# Tuning a nanobody against ribosomal protein eL30

The target is eL30, a protein of the large subunit of the eukaryotic ribosome. The binder is a 126-residue nanobody.

Target sequence: KVAKKSLESINSRLQLVMKSGKYVLGYKQTLKMIRQGKAKLVILANNCPALRKSEIEYYAMLAKTGVHHYSGNNIELGTACGKYYRVCTLAIIDPGKYYPGESLYSLMWDA

Starting nanobody: QVQLVESGGGLVQAGGSLRLSCAASGRTDSIFIVGWFRQAQGKEREFVATIVWKDNYPYYTNSVKGRFTISRDDATNTVYLQMNSLKPEDTAIYYCAAKLAYSSYGSKGSGGVSYWGQGTQVTVSS

Predicted starting complex, target first:
């Protein structure tokens, strides 16, 4: 049985990264960061097209980069990132300093 | 398949130190992240510390910051939790857990299942 690590939503954690961290949004930039070994975590919306999802997962496997499957669609993920457009994929490069009480990596332990 | 074996637990007086070990075996070349969790009697399992295999991004729960240090030894595939200034409230069964990166197109290695050890008891007496 896995203990709960945080009561904060992933959306709150994402907003902290957007405020103080480094990241890229979108398929092309996400893939680039994975292949360069700069991505610490990749997040995929639940409606990411299957081909893109498979390709991202493949390169993340090669780079040993974690992948978080966001429970919401690309509209919800875009809103969580503070954007007025849909976000299907993103990579976090540096989670920043305002990630209170919980690291980026705690997201990897959530189901 | 990955197997994790914790060791190093025991009885220690408050203020003392222990070092826990988590030895990984099996398909360890795909490990992405390792974490320590603990479960005190009558409580839910809680996160303690984590470390990413390819980076040194350690993270600690607030109650252990400054007292616990997570580290790893690539040569032996072992992750350590150095616990200093132990308090009675640190008493718990400590579990090691790991997640793998995706290992194939099936996406089963990193997306769903954590591997867990059986735990090691730490008891801190006052």
């Amino acid at each position: 049985k896995v203990a709960k690590k945080s009561l904060e939503s992933i959306n709150s954690r994402l907003q902290l990264v957007m405020k103080s961290g480094k990241y890229v949004l979108g398929y092309k930039q996400t893939l680039k960061m994975i292949r360069q070994g700069k991505a610490k975590l990749v997040i995929l919306a639940n409606n990411c097209p299957a081909l893109r999802k498979s390709e991202i997962e493949y390169y993340a496997m090669l780079a040993k980069t974690g992948v978080h499957h966001y429970s919401g669609n690309n509209i919800e993920l875009g809103t969580a990132c503070g954007k007025y457009y849909r976000v299907c994929t993103l990579a976090i490069i540096d989670p920043g300093k305002y990630y209170p009480g919980e690291s980026l990596y705690s997201l990897m332990w959530d189901a | 398949q990955v197997q994790l074996v914790e060791s190093g637990g025991g009885l220690v007086q408050a203020g003392g130190s222990l070092r826990l070990s988590c030895a990984a075996s099996g398909r360890t070349d795909s490990i992405f992240i390792v974490g320590w969790f603990r479960q005190a009697q009558g409580k839910e399992r809680e996160f303690v510390a984590t470390i990413v295999w390819k980076d040194n991004y350690p993270y600690y729960t607030n109650s252990v910051k400054g007292r616990f240090t997570i580290s790893r030894d690539d040569a032996t595939n072992t992750v350590y939790l150095q616990m200093n200034s132990l308090k009675p409230e640190d008493t718990a069964i400590y579990y090691c857990a790991a997640k793998l990166a995706y290992s194939s197109y099936g996406s089963k290695g990193s997306g769903g299942v954590s591997y867990w050890g059986q735990g090691t008891q730490v008891t801190v007496s006052s």

The site combines a helical stretch near the target's C-terminus, bearing hydrophobic Y105, M108 and W109, with strands and loops around K40 and K64 to G66. All three of the nanobody's binding loops (CDR1, CDR2 and CDR3) reach it, as does some framework. Numbering runs sequentially along each chain, not by an antibody scheme.

Every structure and outcome here is a model's prediction, untested by experiment. Each mutant is made from, and compared with, the best design so far, called the template. Substitutions are always in the binder.

## 1. F32W and S107A

In CDR1, F32 rests against target T65, G66 and M108, while S107 in CDR3 makes no lasting contact. According to the prediction, this mutant binds better, and it becomes the template. W32 keeps those neighbours, reaches target L41 and hydrogen-bonds to the target's K40 backbone. A107 stays uninvolved, so the larger ring with its NH donor is the likelier cause.

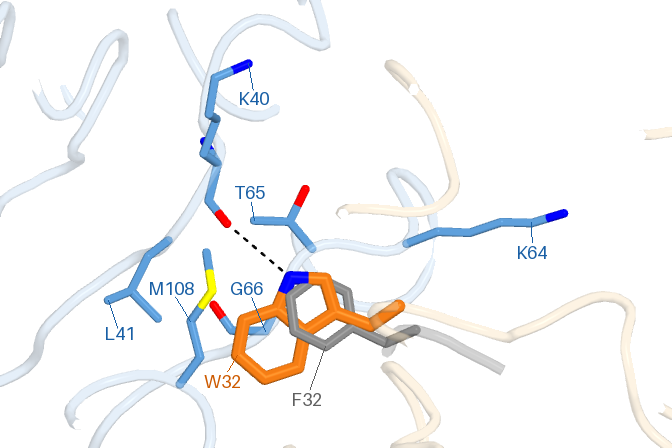
F32W beside target K40, L41, T65, G66 and M108, with the old side chain gray, the new one orange and the target blue. Only one of the repeated predictions is pictured each time, with dashes for its possible hydrogen bonds; some don't hold up in repeat predictions, and the text doesn't count them.

## 2. W32L and A98L

W32 holds the contacts just described, and A98 in CDR3 grazes target W109. The predicted effect is to weaken binding, so the template stays. The pose shifts, and L32 loses target K40 and L41, while L98 still only grazes W109. Leucine's shorter reach and lack of a donor probably contribute.

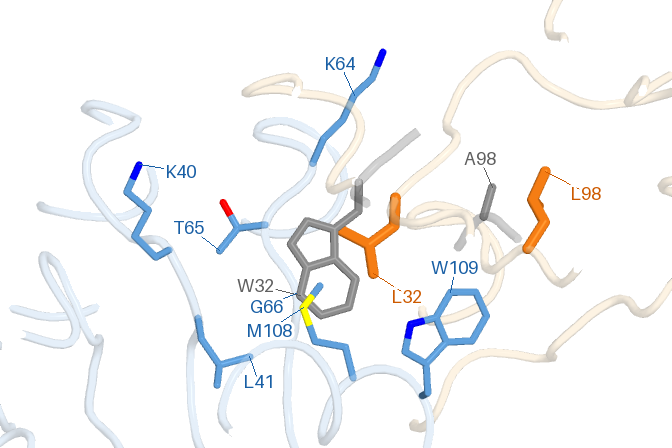
W32L and A98L near target K40, L41, M108 and W109.

## 3. V34L and G111R

V34 in CDR1 brushes target W109, and G111 in CDR3 brushes target V67. The mutant appears, in the model, to bind about as tightly, and is not adopted. L34 remains marginal and R111 finds no steady partner, suggesting that neither position bears much load.

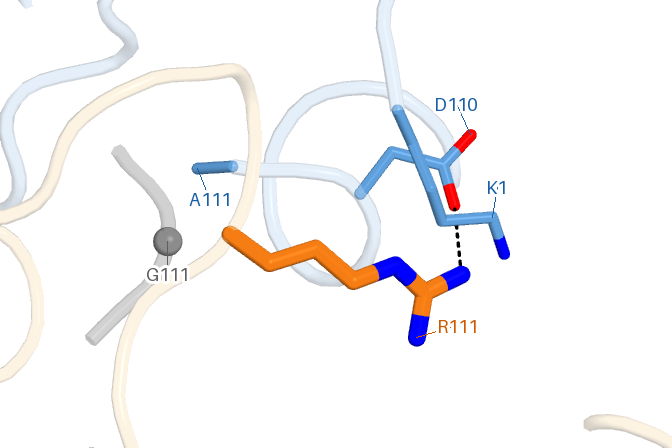
G111R with target K1, D110 and A111.

## 4. K54N and S110Y

K54 in CDR2 hydrogen-bonds to target T65 and the backbone of A39 and A63. S110 in CDR3 skims target H69 and D110. The prediction flags a possible affinity loss, and both substitutions are dropped. N54 only skims target A63 and K64, and Y110 has no stable contact. Asparagine seems too short to reach the oxygens that lysine's amine serves.

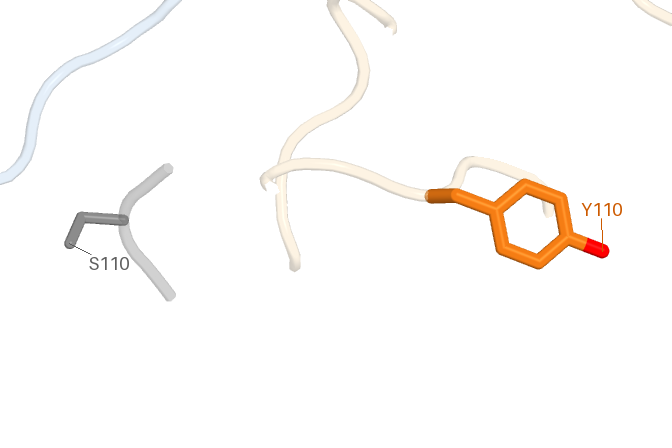
S110Y, with the old binder laid onto the new pose and no target residue close enough to draw.

## 5. Y59L

Y59 in CDR2 lies against target P95, Y98 and M108. With Y59L, predicted binding improves, giving a new template. L59 keeps target M108 and trades the others for L104. A compact aliphatic side chain plausibly suits this hydrophobic helix surface better than a long ring with a polar tip.

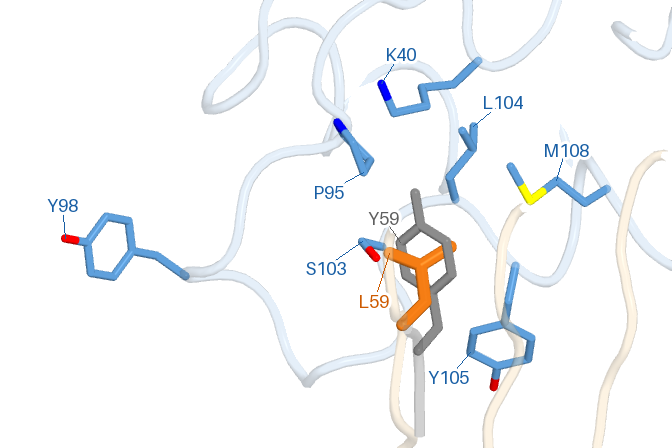
Y59L among target P95, Y98, L104 and M108.

## 6. W32F and S114A

W32 spans target K40, L41, T65, G66 and M108, while S114 in CDR3 grazes target W109. When modelled, the pair hurts binding severely and is discarded. F32 loses the K40 hydrogen bond and the L41 contact, and binder K54 lets go of target A63. A114 behaves much like serine, so suspicion falls on position 32.

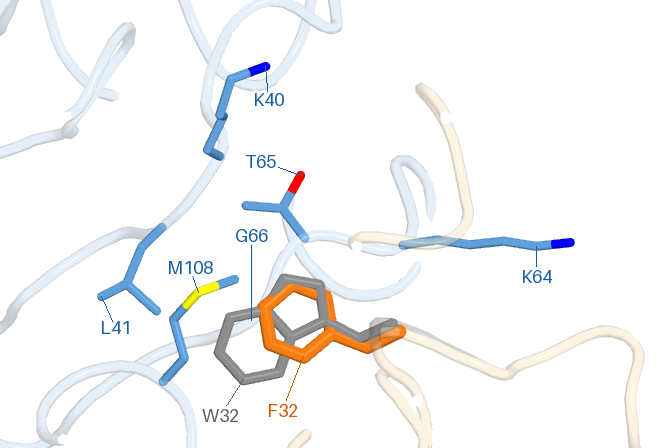
W32F near target K40, L41, T65, G66 and M108.

## 7. Y57R and A101K

Y57 in CDR2 leans on target K40 and P95 and hydrogen-bonds to D94. A101 in CDR3 sits against target K64. According to the prediction, this mutant binds far worse, and the template stands. The model cannot place it reliably, so there are no new contacts to read. Both substitutions bring positive charge toward target lysines, making repulsion a reasonable guess.

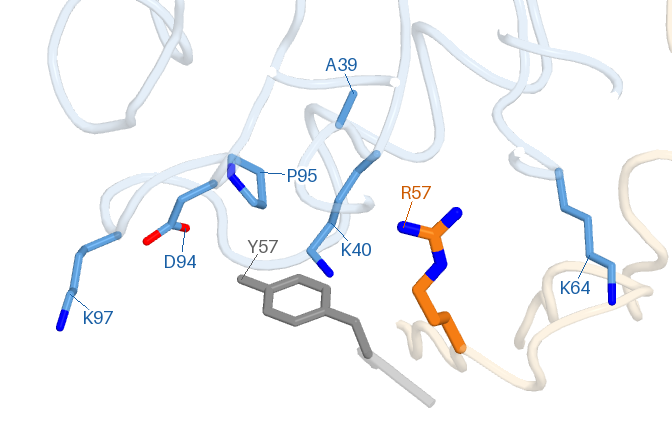
Y57R with target K40, D94 and P95.

## 8. L59S and A97V

L59 meets target L104 and M108, and A97 in CDR3 meets target W109. These substitutions are expected to weaken binding and are not kept. The binder shifts: V97 still meets W109, but S59 swaps its hydrophobic partners for a hydrogen bond to target S103. An exposed polar bond is probably poor compensation, though valine's extra bulk may also matter.

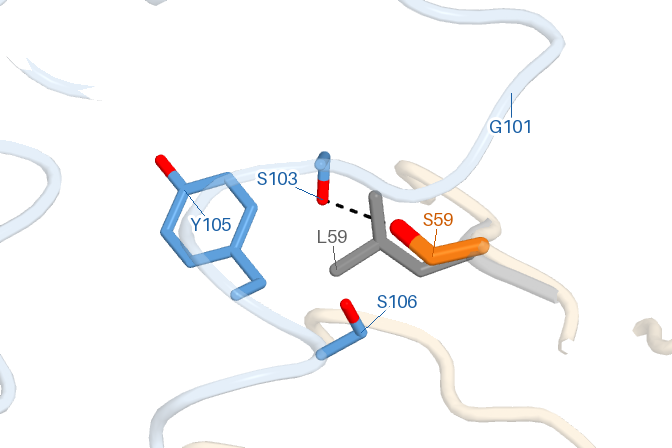
L59S near target G101, S103, Y105 and S106, with the old binder laid onto the new pose.

## 9. G111Y

In the current template, G111 forms a backbone-to-backbone hydrogen bond with target V67. With G111Y, the modelled binder appears to hold just as tightly, so glycine stays. Y111 rests on target H68 instead. Since arginine also made little difference, this position looks tolerant.

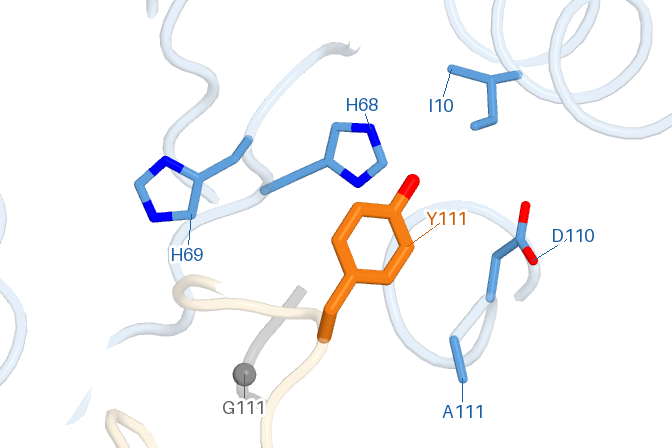
G111Y near target H68, H69 and D110, with the old binder laid onto the new pose.

## 10. I33M and A101P

I33 in CDR1 nestles against target M108 and W109, and A101 against target K64. The prediction flags a large affinity loss, leaving the template unchanged. M33 keeps isoleucine's partners, and P101 even adds target M61 and a backbone hydrogen bond with V67. But the pose moves, and binder W32 loses target K40 and T65. Either substitution could be responsible for that apparently costly displacement.

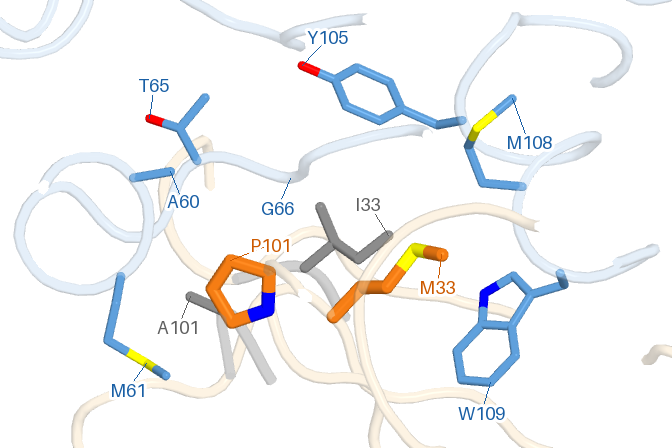
A101P and I33M with target M61, T65, M108 and W109.

## 11. Y57F and L59Y

Y57 touches target K40 and P95 and offers its hydroxyl to D94, while L59 covers target L104 and M108. With this pair, predicted binding weakens, and neither is retained. F57 loses D94 and P95 and only brushes K40, whereas Y59 adds target P95 and Y105. The missing hydroxyl may matter, but undoing the favorable Y59L could explain the result too.

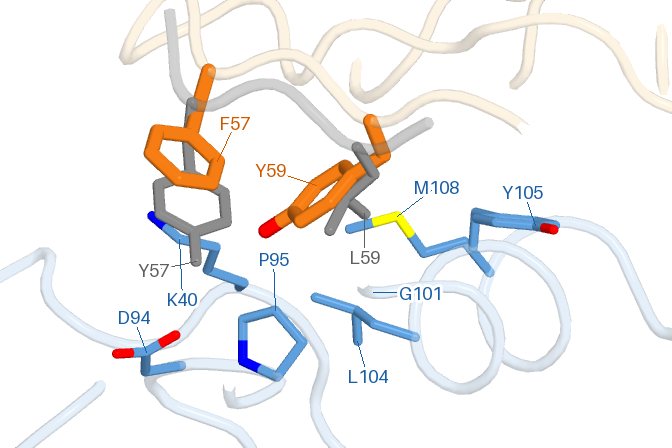
L59Y and Y57F with target K40, D94, P95, L104 and M108.

## 12. W32N and D55Q

W32 hydrogen-bonds to the target's K40 backbone amid its hydrophobic contacts, and D55 in CDR2 forms a salt bridge with the same lysine. In the calculation, the pair hurts binding badly and is set aside. N32 bonds only to the target's G66 backbone. Q55 touches K40 and bonds to the backbone of target G37 and A39, while binder K54 loses its hydrogen bonds. The new polar contacts seemingly cannot replace the ring, the charge pair and that network.

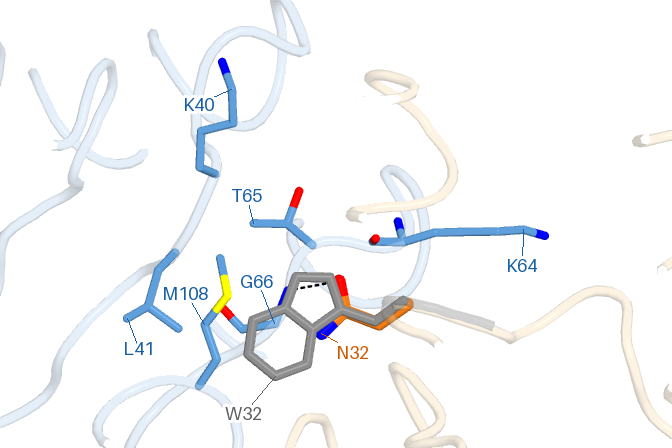
W32N near target K40, L41, T65, G66 and M108.

## 13. I33Y and A98W

I33 sits against target M108 and W109, and A98 lies at the fringe of W109. According to the prediction, this mutant binds much worse, so the template remains. No trustworthy pose emerges. Adding two large rings here may overcrowd the interface or disturb the nanobody's own loops.

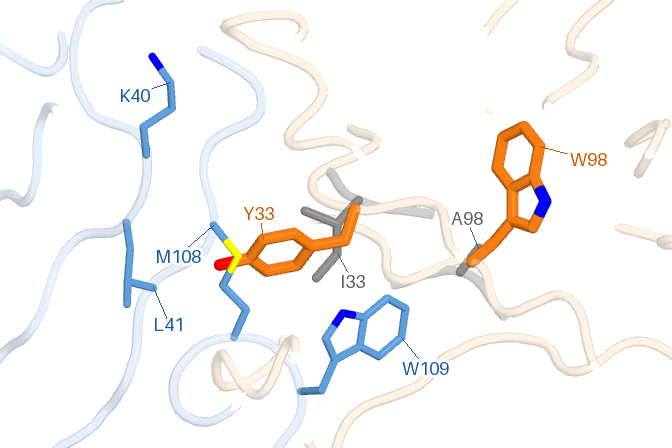
I33Y and A98W near target M108 and W109, with the mutant laid onto the earlier design's pose.

## 14. D29V and W32Q

D29 in CDR1 hydrogen-bonds through its backbone to target K64, and W32 fills the patch between target L41 and M108. The computed effect is to weaken binding sharply, and the mutant is discarded. Its placement is too uncertain to interpret. The result fits the other losses of W32, although D29V also removes a negative charge near a target lysine.

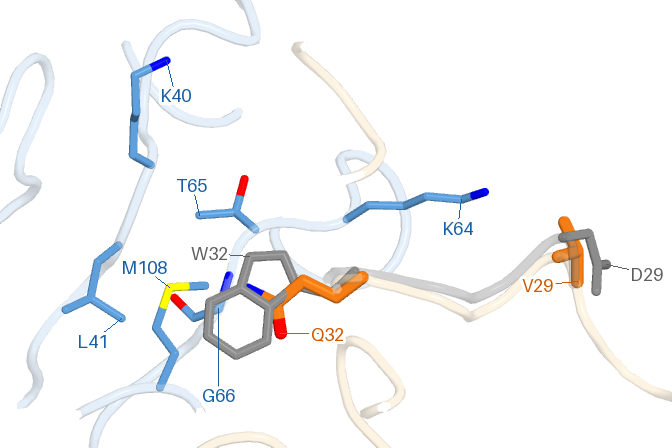
W32Q and D29V with target K40, L41, K64 and M108.

## 15. L59Y and A101Q

L59 contacts target L104 and M108, and A101 contacts target K64. The modelled mutant appears to bind far less tightly and is not kept. Y59 adds target P95 and G101, while Q101 adds target M61 and hydrogen bonds to the A60 and M61 backbone. Meanwhile binder K54 loses target A39, and binder Y57 loses P95. The larger side chains may gain contacts at the expense of better ones.

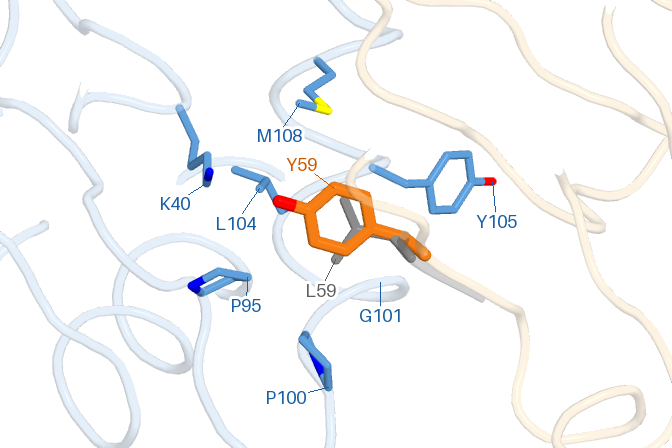
L59Y with target P95, G101, L104 and M108.

## 16. K99L

K99 in CDR3 lies along target W109 and hydrogen-bonds to the backbone of M108 and W109. The prediction flags a large affinity loss, so lysine stays. L99 touches both residues but cannot donate side-chain hydrogen bonds. Carbonyls at a helix's C-terminal end welcome a positive amine, which probably explains why hydrophobic contact alone falls short.

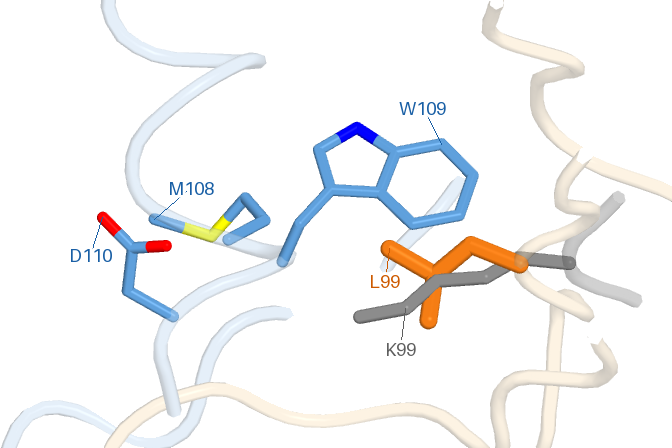
K99L beside target M108, W109 and D110.

## 17. W32F

W32, which bonds to the target's K40 backbone and touches L41, T65, G66 and M108, is now substituted alone. With W32F, predicted binding weakens greatly, and tryptophan is retained. F32 keeps all those packing partners but lacks the hydrogen bond, and binder K99 loses its bond to target M108. This isolates position 32 and suggests that the indole NH supplies much of tryptophan's advantage.

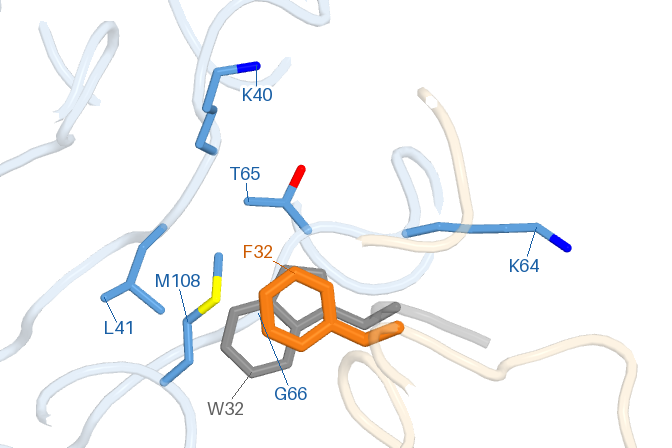
W32F with target K40, L41, T65, G66 and M108.

## 18. T50Q

T50 in CDR2 both touches and hydrogen-bonds to target W109. When modelled, T50Q hurts binding, so threonine stays. Q50 keeps the hydrogen bond but not the close packing, and binder L59 loses target M108. The longer, more flexible side chain may fit less well, though these small contact changes do not settle it.

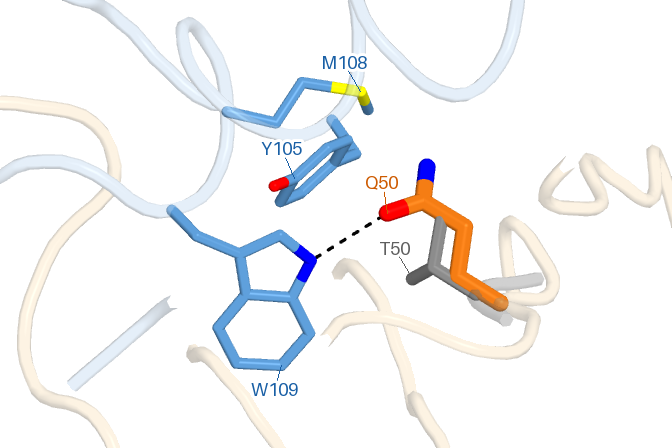
T50Q with target Y105, M108 and W109.

## 19. S30M and K108S

S30 in CDR1 has no steady partner, and K108 in CDR3 grazes target A111. According to the prediction, this mutant binds better, and it becomes the template. M30 only brushes target M61, S108 makes no lasting contact, and binder T50 loses its packing against target W109. The contacts do not explain the gain, and neither substitution can be credited alone.

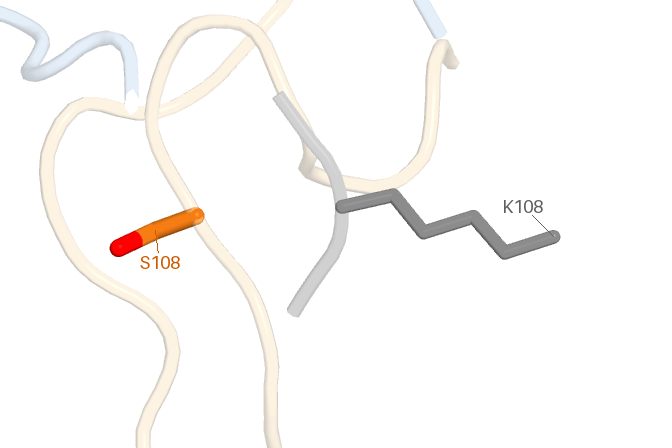
K108S, with the old binder laid onto the new pose and no target residue close enough to draw.

## The best design

Mutant 19 is the best overall, carrying S30M, F32W, Y59L, S107A and K108S. It is predicted to bind far better than the starting nanobody, with a confidently modelled interface.

Final sequence: QVQLVESGGGLVQAGGSLRLSCAASGRTDMIWIVGWFRQAQGKEREFVATIVWKDNYPLYTNSVKGRFTISRDDATNTVYLQMNSLKPEDTAIYYCAAKLAYSSYGASGSGGVSYWGQGTQVTVSS

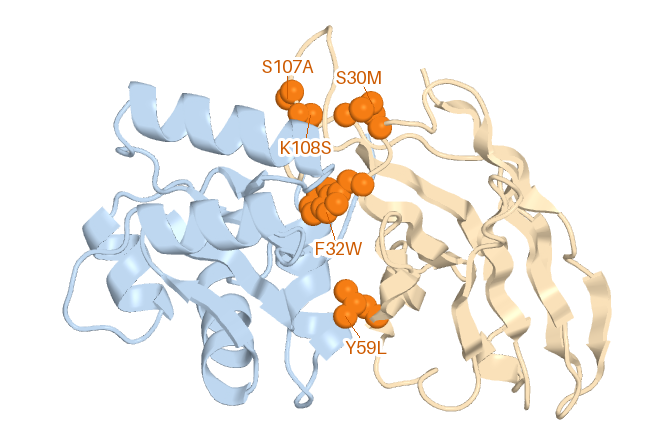
The whole final complex, with the target pale blue, the binder pale orange and side chains that differ from the start as orange spheres.

## What eL30 wants from a binder

The predictions favor hydrophobic coverage of the target's C-terminal helical stretch, combined with well-placed polar contacts. The clearest preference is tryptophan at binder position 32, which covers target L41 and M108 while bonding to the K40 backbone. Single substitutions also support leucine at 59, facing target L104, and threonine at 50 and lysine at 99, both facing target W109. The final model, however, keeps K99's packing without its hydrogen bonds.

Paired substitutions give weaker support for keeping I33 against target M108 and W109, K54 reaching target T65 and nearby backbone oxygens, D55 opposite target K40, Y57 bonded to target D94, and a small A101 beside target K64. Binder positions 34 and 111 look tolerant.

The predictions disfavor replacing W32, stripping polar groups from these anchors, adding positive charge opposite target K40 and K64, and adding bulk at binder positions 33, 98 and 101, though the last two patterns rest only on paired substitutions. Extra contacts do not guarantee better predicted binding when established ones are displaced.